Tuning an antibody Fv against a RelE/ParE family toxin

The starting design is an antibody Fv whose loops lie across a largely helical face of a type II toxin-antitoxin system toxin of the RelE/ParE family. All structures and binding effects here come from computation, not experiment.

Target: MKFDFHEEAEKEFFATIEYYEECQIGLGLRFSKEVYATIQRICEYPHAWSQIDPKTRRCLTTRFPYGILYRITENKILIMAVMNLFRKPGYWKNR

Starting design: VH: EVKLVESGGGLVKPGGSLKLSCAASGFNFRFNFFSWVRQTPEKRLEWVVSILFSGLAYYLDSVKGRFTVSRDNARNILYLQMTSLRSEDTAMYFCARDQIDYDDGSDYMDVWGAGTSVTVSS VL: DVLMTQTPLSLPVSLGDQASISCRSSQTILEDDDDYTLDWFLQKPGQSPKLLIYKVSNRFSGVPDRFSGSGSGTDFTLKISRVEAEDLGVYYCFQSSLTRRTFGGGTKLEIK

Predicted starting complex, target first:
């Protein structure tokens, strides 16, 4: 199944990459790879992951404290957020 | 068909500049990252730079500050702007797609272009 | 930087022979760390390098099963069980660790 990013989710993802790279050289690369691995799991098994509201599901990254929030639209996955799990939920609902 | 085509190589004097291009087709350019790799006249291979889909890049130490990689996602073109060129930069320059194996998280350069030649000589 | 040393520099063979190429890294490559990989490439005359093996032992799509990779720590080996004419060329090992990526110096596989 194909995927795309909501514009605000992509901005969030890129900003998080920069954040991790500032913490340690190469950490942004590691984060990037893990997010894409998580998206691949979503694309292979779109309905296997926890539903957090009627339209939105969440798949967790493995080594970083993030959830990848997505919706299934037509025949593709739309990534709604790359969410830090320590952040207050709900900011993505208006997307 | 996945394809990468380099261009922009040539002969340039030390201290000069060149901009290489890598035109990509047959895959989703936006969601891939890429590398430039060069091969010296002695046939040594040397990784030069990798660029993520976000634009974050990692450079070989000897080219930092002189080379800048960039990507145009709308036109599916990868660029390498080279400045302050030195004789040791003489090489065939390849672009390569870095693929991520989502089963184990490893990455590998699975598709390469044919290369473009850069000669830095007085 | 991680240095990758290949031996031998030149490996003359007869067709049908088994061939073995060694790659040694200056630093330990941990197999269970996804940030560290060891790959093998073949470059035939007049061509760009082509991926053969990634992450030590995984054959890339379309690579014949006579190619196998193994190793751990600092010592890695590429084996060709029965050399064919299409296997001739220069073999490079390649290490990638986060932001540092290094090729070995190459091993030329050629006819005796």
């Amino acid at each position: 199944m194909k995927f795309d990013f909501h514009e605000e989710a992509e901005k969030e993802f890129f900003a998080t990459i920069e954040y991790y790279e500032e913490c340690q050289i190469g950490l942004g690369l590691r984060f990037s790879k893990e997010v894409y691995a998580t998206i691949q799991r979503i694309c292979e098994y779109p309905h296997a992951w926890s539903q957090i509201d009627p339209k939105t599901r969440r798949c967790l990254t493995t080594r970083f404290p993030y959830g990848i929030l997505y919706r299934i639209t037509e025949n593709k996955i739309l990534i709604m957020a790359v969410m830090n799990l320590f952040r207050k939920p709900g900011y993505w609902k208006n997307r | 068909e996945v394809k990468l085509v380099e261009s922009g190589g040539g002969l340039v004097k030390p201290g000069g500049s060149l901009k290489l291009s890598c035109a990509a087709s047959g895959f989703n350019f936006r969601f891939n990252f890429f590398s430039w790799v060069r091969q010296t006249p002695e046939k040594r291979l040397e990784w030069v730079v990798s660029i993520l889909f976000s634009g974050l890049a990692y450079y070989l130490d000897s080219v930092k500050g002189r080379f800048t990689v960039s990507r145009d996602n709308a036109r599916n073109i990868l660029y390498l702007q080279m400045t302050s060129l030195r004789s040791e930069d003489t090489a065939m320059y390849f672009c390569a797609r870095d693929q991520i194996d989502y089963d184990d998280g490893s990455d590998y350069m699975d598709v390469w272009g044919a290369g473009t030649s850069v000669t830095v000589s007085s | 930087d991680v240095l990758m040393t290949q031996t031998p520099l030149s490996l003359p063979v007869s067709l049908g022979d088994q061939a073995s190429i060694s790659c040694r890294s200056s630093q330990t490559i941990l197999e269970d760390d996804d940030d560290y990989t060891l790959d093998w490439f073949l470059q035939k005359p007049g061509q760009s390098p082509k991926l053969l093996i990634y992450k030590v032992s995984n054959r890339f799509s379309g690579v014949p099963d006579r190619f196998s990779g193994s190793g751990s720590g600092t010592d890695f080996t590429l084996k060709i069980s029965r050399v064919e004419a299409e296997d001739l060329g220069v073999y490079y090992c390649f290490q990638s660790s986060l932001t540092r990526r290094t090729f070995g110096g190459g091993t030329k596989l050629e006819i005796k």

Numbering runs sequentially along each chain, without an antibody scheme. Heavy F31 and F53 rest on an aromatic patch that includes target F3, F5, F13 and Y36. Heavy Y58 sits by target E21 and L29, the third heavy loop reaches from target K33 toward E44, and light D34 and D35 pair with target R63 and R30. Each variant is built on, and compared with, the best design so far, called the reference.

The first variant is heavy R30Y+L56N. Heavy R30 forms salt bridges with target D4 and E10, and heavy L56 leans on target E21. The variant binds far worse, probably, by the model's estimate. It cannot be placed on the target with confidence, so its contacts are unknown. Lost charge pairing is a plausible cause, but either change could be responsible, and neither is kept.

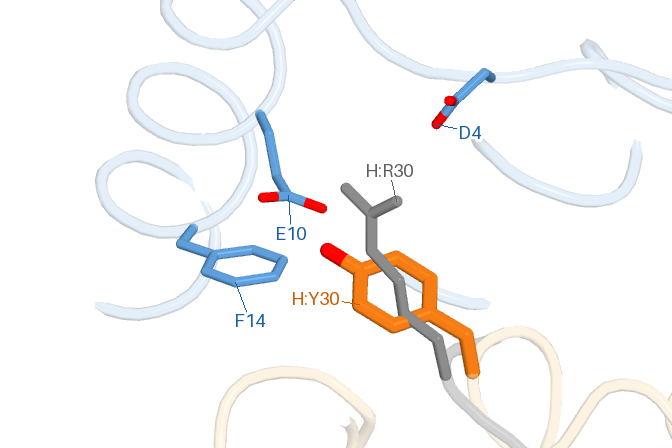
Heavy R30Y, laid onto the earlier pose near target D4, E10 and F14, with the old side chain gray, the new one orange and target residues blue. These views use one predicted model apiece and draw its polar contacts as dashes; the discussion ignores those that don't recur across predictions.

Next comes heavy F31W+F53M. Heavy F31 touches target F3, F5 and Y36, while heavy F53 touches target F13, S32 and Y36. This variant is predicted to associate more readily than the reference. Heavy W31 spreads over target F3, F5, E10, F13 and F14, and heavy M53 settles against target F13 and F14. A broad ring beside a flexible, nonpolar neighbor may fill the patch better, though their shares cannot be separated. Both changes enter the reference.

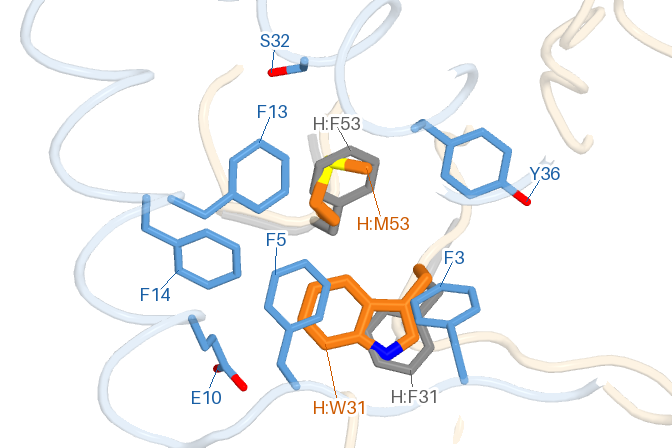
Heavy F31W+F53M among target F3, F5, F13, F14 and Y36.

Heavy Y58T replaces a tyrosine that lies against target E21, G26 and L29 and hydrogen bonds to E21 and the L29 backbone. Predicted affinity goes down sharply. Threonine makes no lasting contact, and heavy M53 also loses its hold on target F13 and F14. The short side chain apparently cannot span the gap that the ring fills, so tyrosine stays.

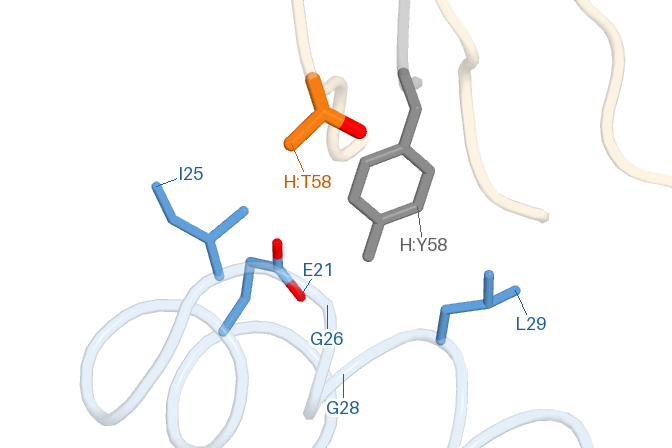
Heavy Y58T beside target E21, G26 and L29.

Heavy L52P+light D33Y alters a leucine resting on target L29 and an aspartate with no stable contact. Per the model, the pair probably lowers affinity. Heavy P52 still touches target L29 and light Y33 reaches target R30 and R63, but heavy W31 slips off target E10 and F13. Proline restricts the backbone and might distort its loop, although this pair cannot establish that. Both changes are dropped.

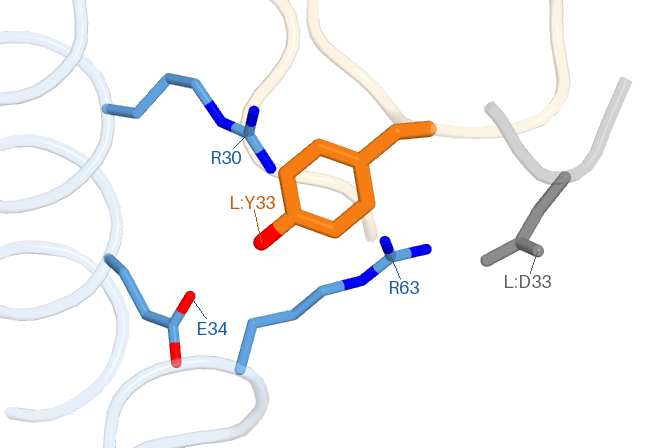
Light D33Y near target R30, E34 and R63, with the old binder laid onto the new pose.

Light D33N, on its own, removes the charge from that same unengaged aspartate. With it, the model suggests, the binder may well hold the target just as before. Asparagine only grazes target R30 and R63, so the charge here seems to matter little. The reference is unchanged.

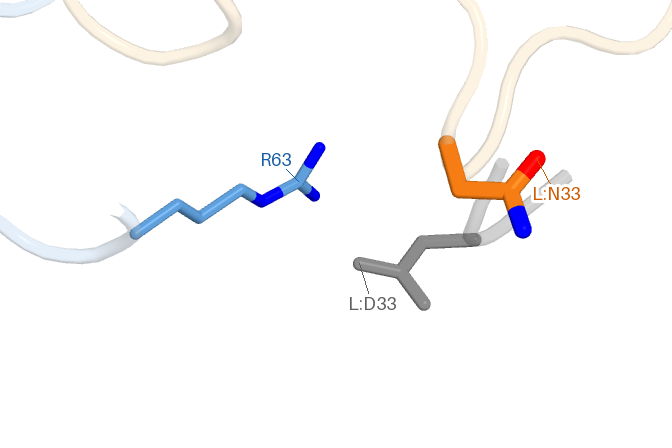
Light D33N near target R63, with the old binder laid onto the new pose.

In heavy I100T+Y102F, the original isoleucine sits against target K33 and Y36. The tyrosine covers target A37, Q40 and E44, with a hydrogen bond to E44. Here is the computed call: binding is down. Heavy T100 loses steady contact, and heavy F102 lies on target Y36, A37 and Q40 without reaching E44. Reduced nonpolar packing, the missing hydrogen bond or both could explain it, and the pair is set aside.

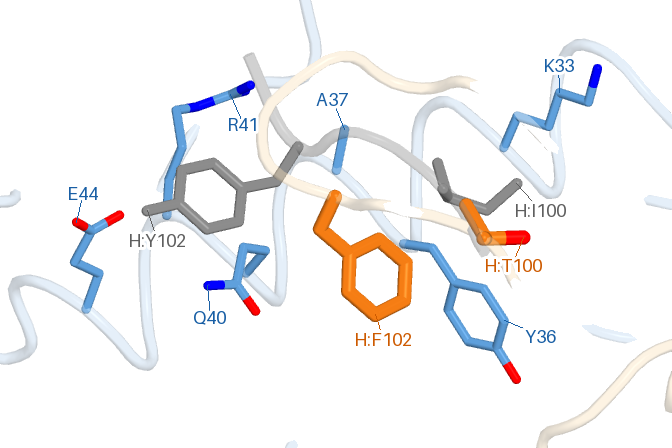
Heavy I100T+Y102F along target K33, Y36, A37, Q40 and E44.

Heavy L56Y+Y58F changes two neighbors of target E21, the second of which also touches target G26 and L29. The variant is predicted to bind far worse. Heavy Y56 meets target E18 and E21, while heavy F58 sits on target E21 and I25, without the former hydrogen bonds or the contacts with G26 and L29. The added bulk at heavy 56 may displace the neighboring ring, and the missing hydroxyl may let it drift. Neither change is kept.

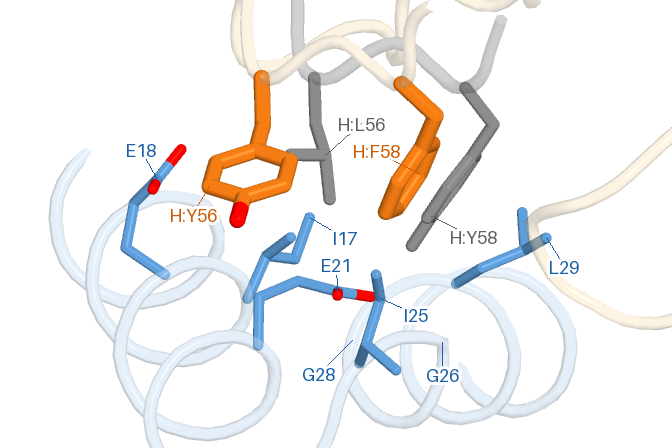
Heavy L56Y+Y58F around target E18, E21, I25 and L29.

Light D33W puts a large ring in place of the aspartate that lacks a steady partner. The variant is expected to associate about as readily as the reference, and is not adopted. Tryptophan lies against target R30, R63 and F64, so extra contact does not guarantee a gain. This tolerance of a ring also points, indirectly, to heavy L52P as the trouble in the earlier pair.

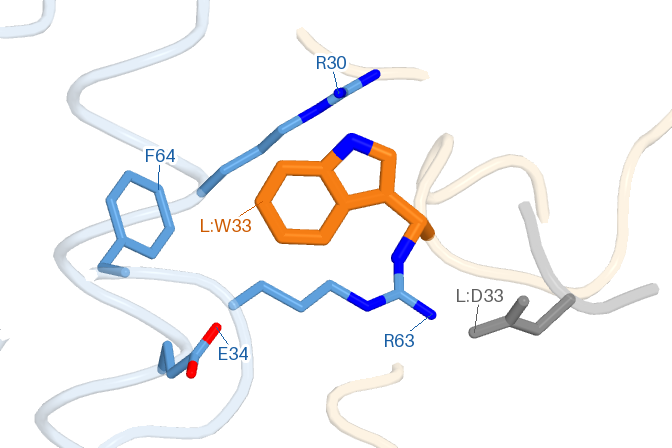
Light D33W by target R30, R63 and F64, with the old binder laid onto the new pose.

Heavy Q99F replaces a glutamine that only brushes target Y36. Predicted affinity stays about the same. The phenylalanine finds no consistent partner, which suggests that this position is poorly placed to reach the target. Glutamine remains.

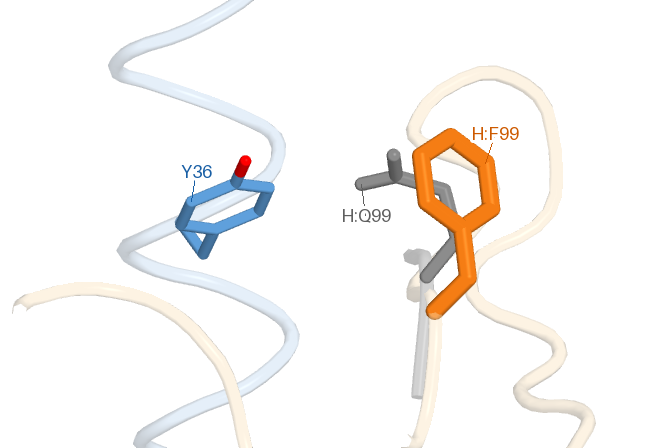
Heavy Q99F near target Y36.

Heavy Y102K returns to the tyrosine that covers target A37 and Q40 and hydrogen bonds to E44. Per the model, it probably boosts affinity. Lysine runs along target Q40, R41 and E44, forming a salt bridge with E44 and a hydrogen bond, involving backbone, with R41. Heavy I100 also gains a backbone hydrogen bond with target Q40. A long, positive side chain likely suits this glutamate better than a neutral ring does, and the change joins the reference.

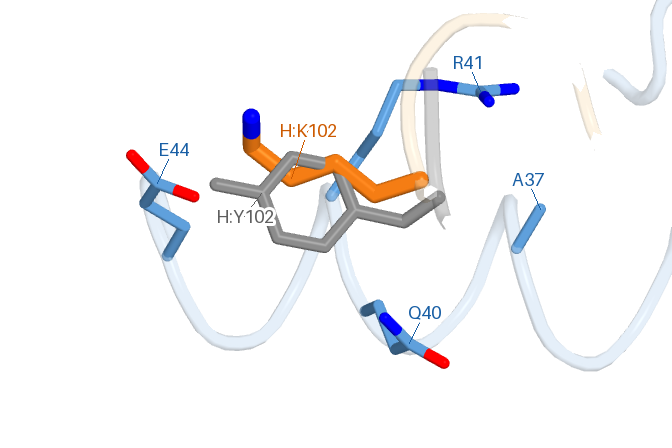
Heavy Y102K beside target A37, Q40, R41 and E44.

Light D35S removes an aspartate that touches target R30 and forms a salt bridge with it. The binder may well bind just as avidly as before, according to the prediction. Serine makes no steady contact, but light E31 now pairs with target R30, so this acidic loop seems able to supply a substitute. The reference keeps its aspartate.

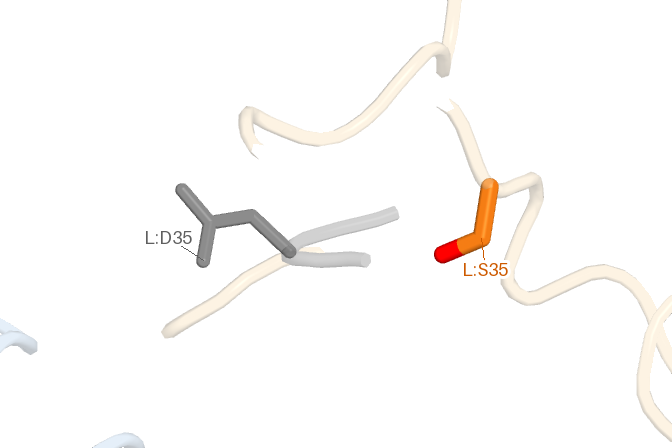
Light D35S, with the old binder laid onto the new pose and no target residue close enough to draw.

Light L98E swaps a leucine resting on target G26 for an acid. The modelled call is that binding is flat. Glutamate only skims target L29 and R30 and forms no salt bridge, so it seems to trade one marginal contact for another. Leucine stays.

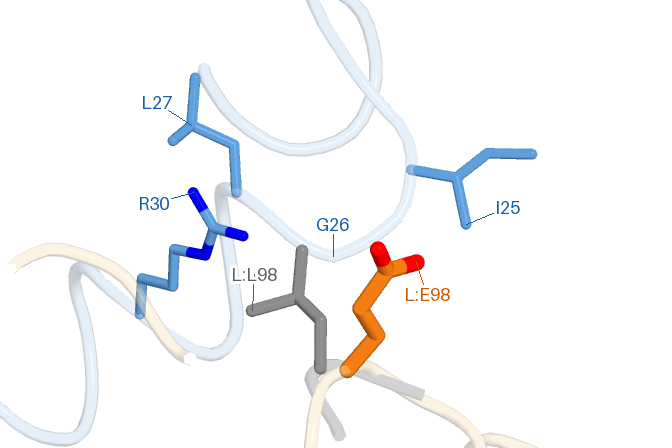
Light L98E near target I25, G26, L27 and R30.

Heavy Y58F+D103Y removes the hydroxyl from the tyrosine bonded to target E21 and L29, and replaces an aspartate that just brushes target R41. The variant is predicted to bind about equally, and is not carried forward. This time heavy F58 stays on target E21, G26 and L29, while heavy Y103 lies against target R41 and hydrogen bonds to E44. A well-seated ring at heavy 58 may matter more than its hydroxyl, though a gain at heavy 103 could be masking a loss.

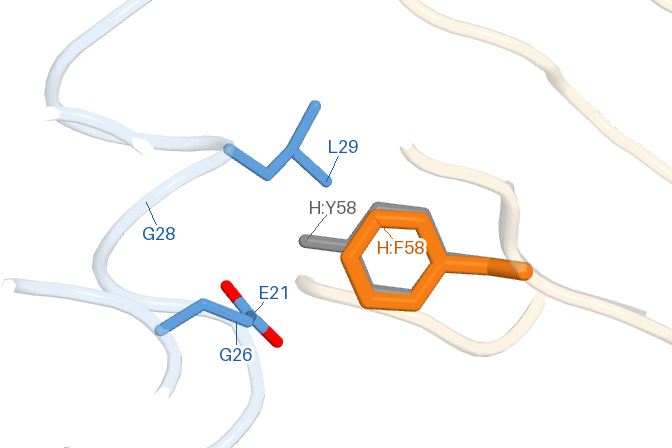
Heavy Y58F beside target E21, G26 and L29.

Heavy W31M+D107Y replaces the tryptophan spanning the target's aromatic patch and an aspartate salt-bridged to target K33. The variant is expected to associate less readily than the reference. Heavy M31 keeps target F3 and F5 and gains a backbone hydrogen bond with Y36, but gives up E10, F13 and F14. Heavy Y107 touches target L29 and K33 without the charge pairing. Either loss could account for the decline, and both changes are dropped.

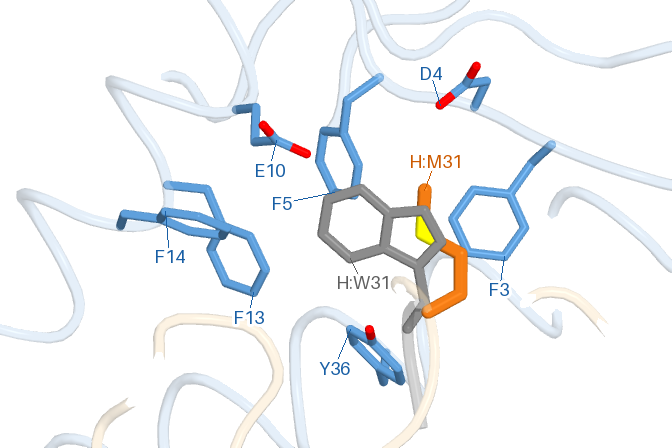
Heavy W31M among target F3, F5, E10, F13, F14 and Y36.

Heavy G105A adds a methyl group to a glycine that barely reaches target K33 and A37. Predicted affinity goes up. Alanine fits against target K33, and heavy F33 gains contact with target Y36. The methyl may fill a small gap, and alanine may also steady the loop, since it allows fewer backbone shapes than glycine. The change is kept.

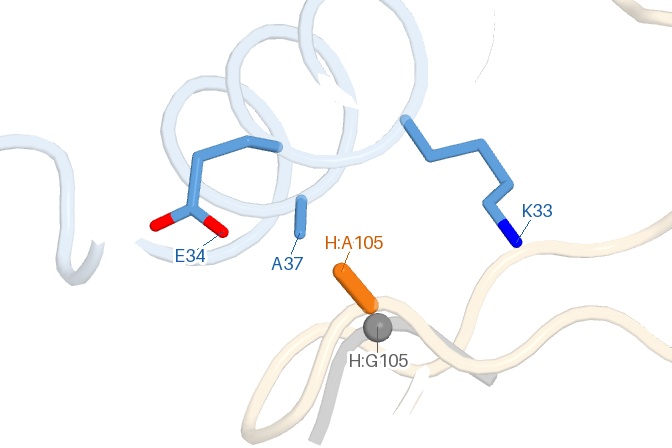
Heavy G105A beside target K33, E34 and A37.

The best design overall carries heavy F31W+F53M+Y102K+G105A and the original light chain. Its interface is modelled with confidence, and it is predicted to bind far better than the starting design.

Final design: VH: EVKLVESGGGLVKPGGSLKLSCAASGFNFRWNFFSWVRQTPEKRLEWVVSILMSGLAYYLDSVKGRFTVSRDNARNILYLQMTSLRSEDTAMYFCARDQIDKDDASDYMDVWGAGTSVTVSS VL: DVLMTQTPLSLPVSLGDQASISCRSSQTILEDDDDYTLDWFLQKPGQSPKLLIYKVSNRFSGVPDRFSGSGSGTDFTLKISRVEAEDLGVYYCFQSSLTRRTFGGGTKLEIK

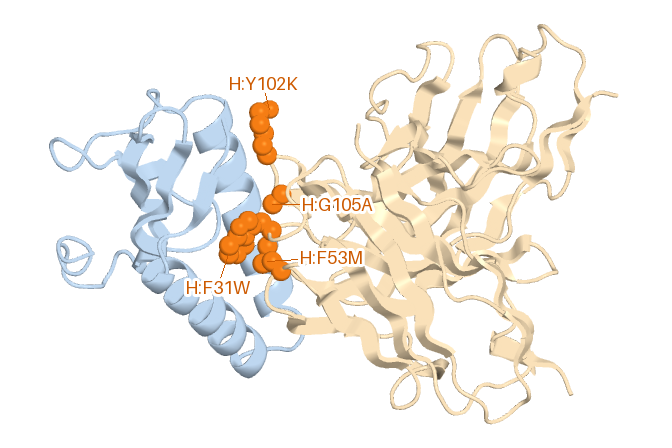
The whole final complex, with the target pale blue, the binder pale orange and side chains that differ from the start as orange spheres.

For this target, the predictions favor an interface carried by the heavy chain. The patch around target F3, F5, F13 and F14 is best served here by tryptophan at heavy 31 together with methionine at heavy 53. Heavy 58 needs an aromatic ring seated on target E21, G26 and L29, with tyrosine the safest choice. Lysine at heavy 102 suits target E44, and alanine at heavy 105 suits target K33.

The predictions argue most clearly against shortening heavy 58 to threonine. On the weaker evidence of paired changes, they also favor keeping arginine at heavy 30, leucine at heavy 52 and 56, isoleucine at heavy 100 and aspartate at heavy 107. Light 33, 35 and 98 and heavy 99 tolerate the single changes tried, but offer no predicted gain.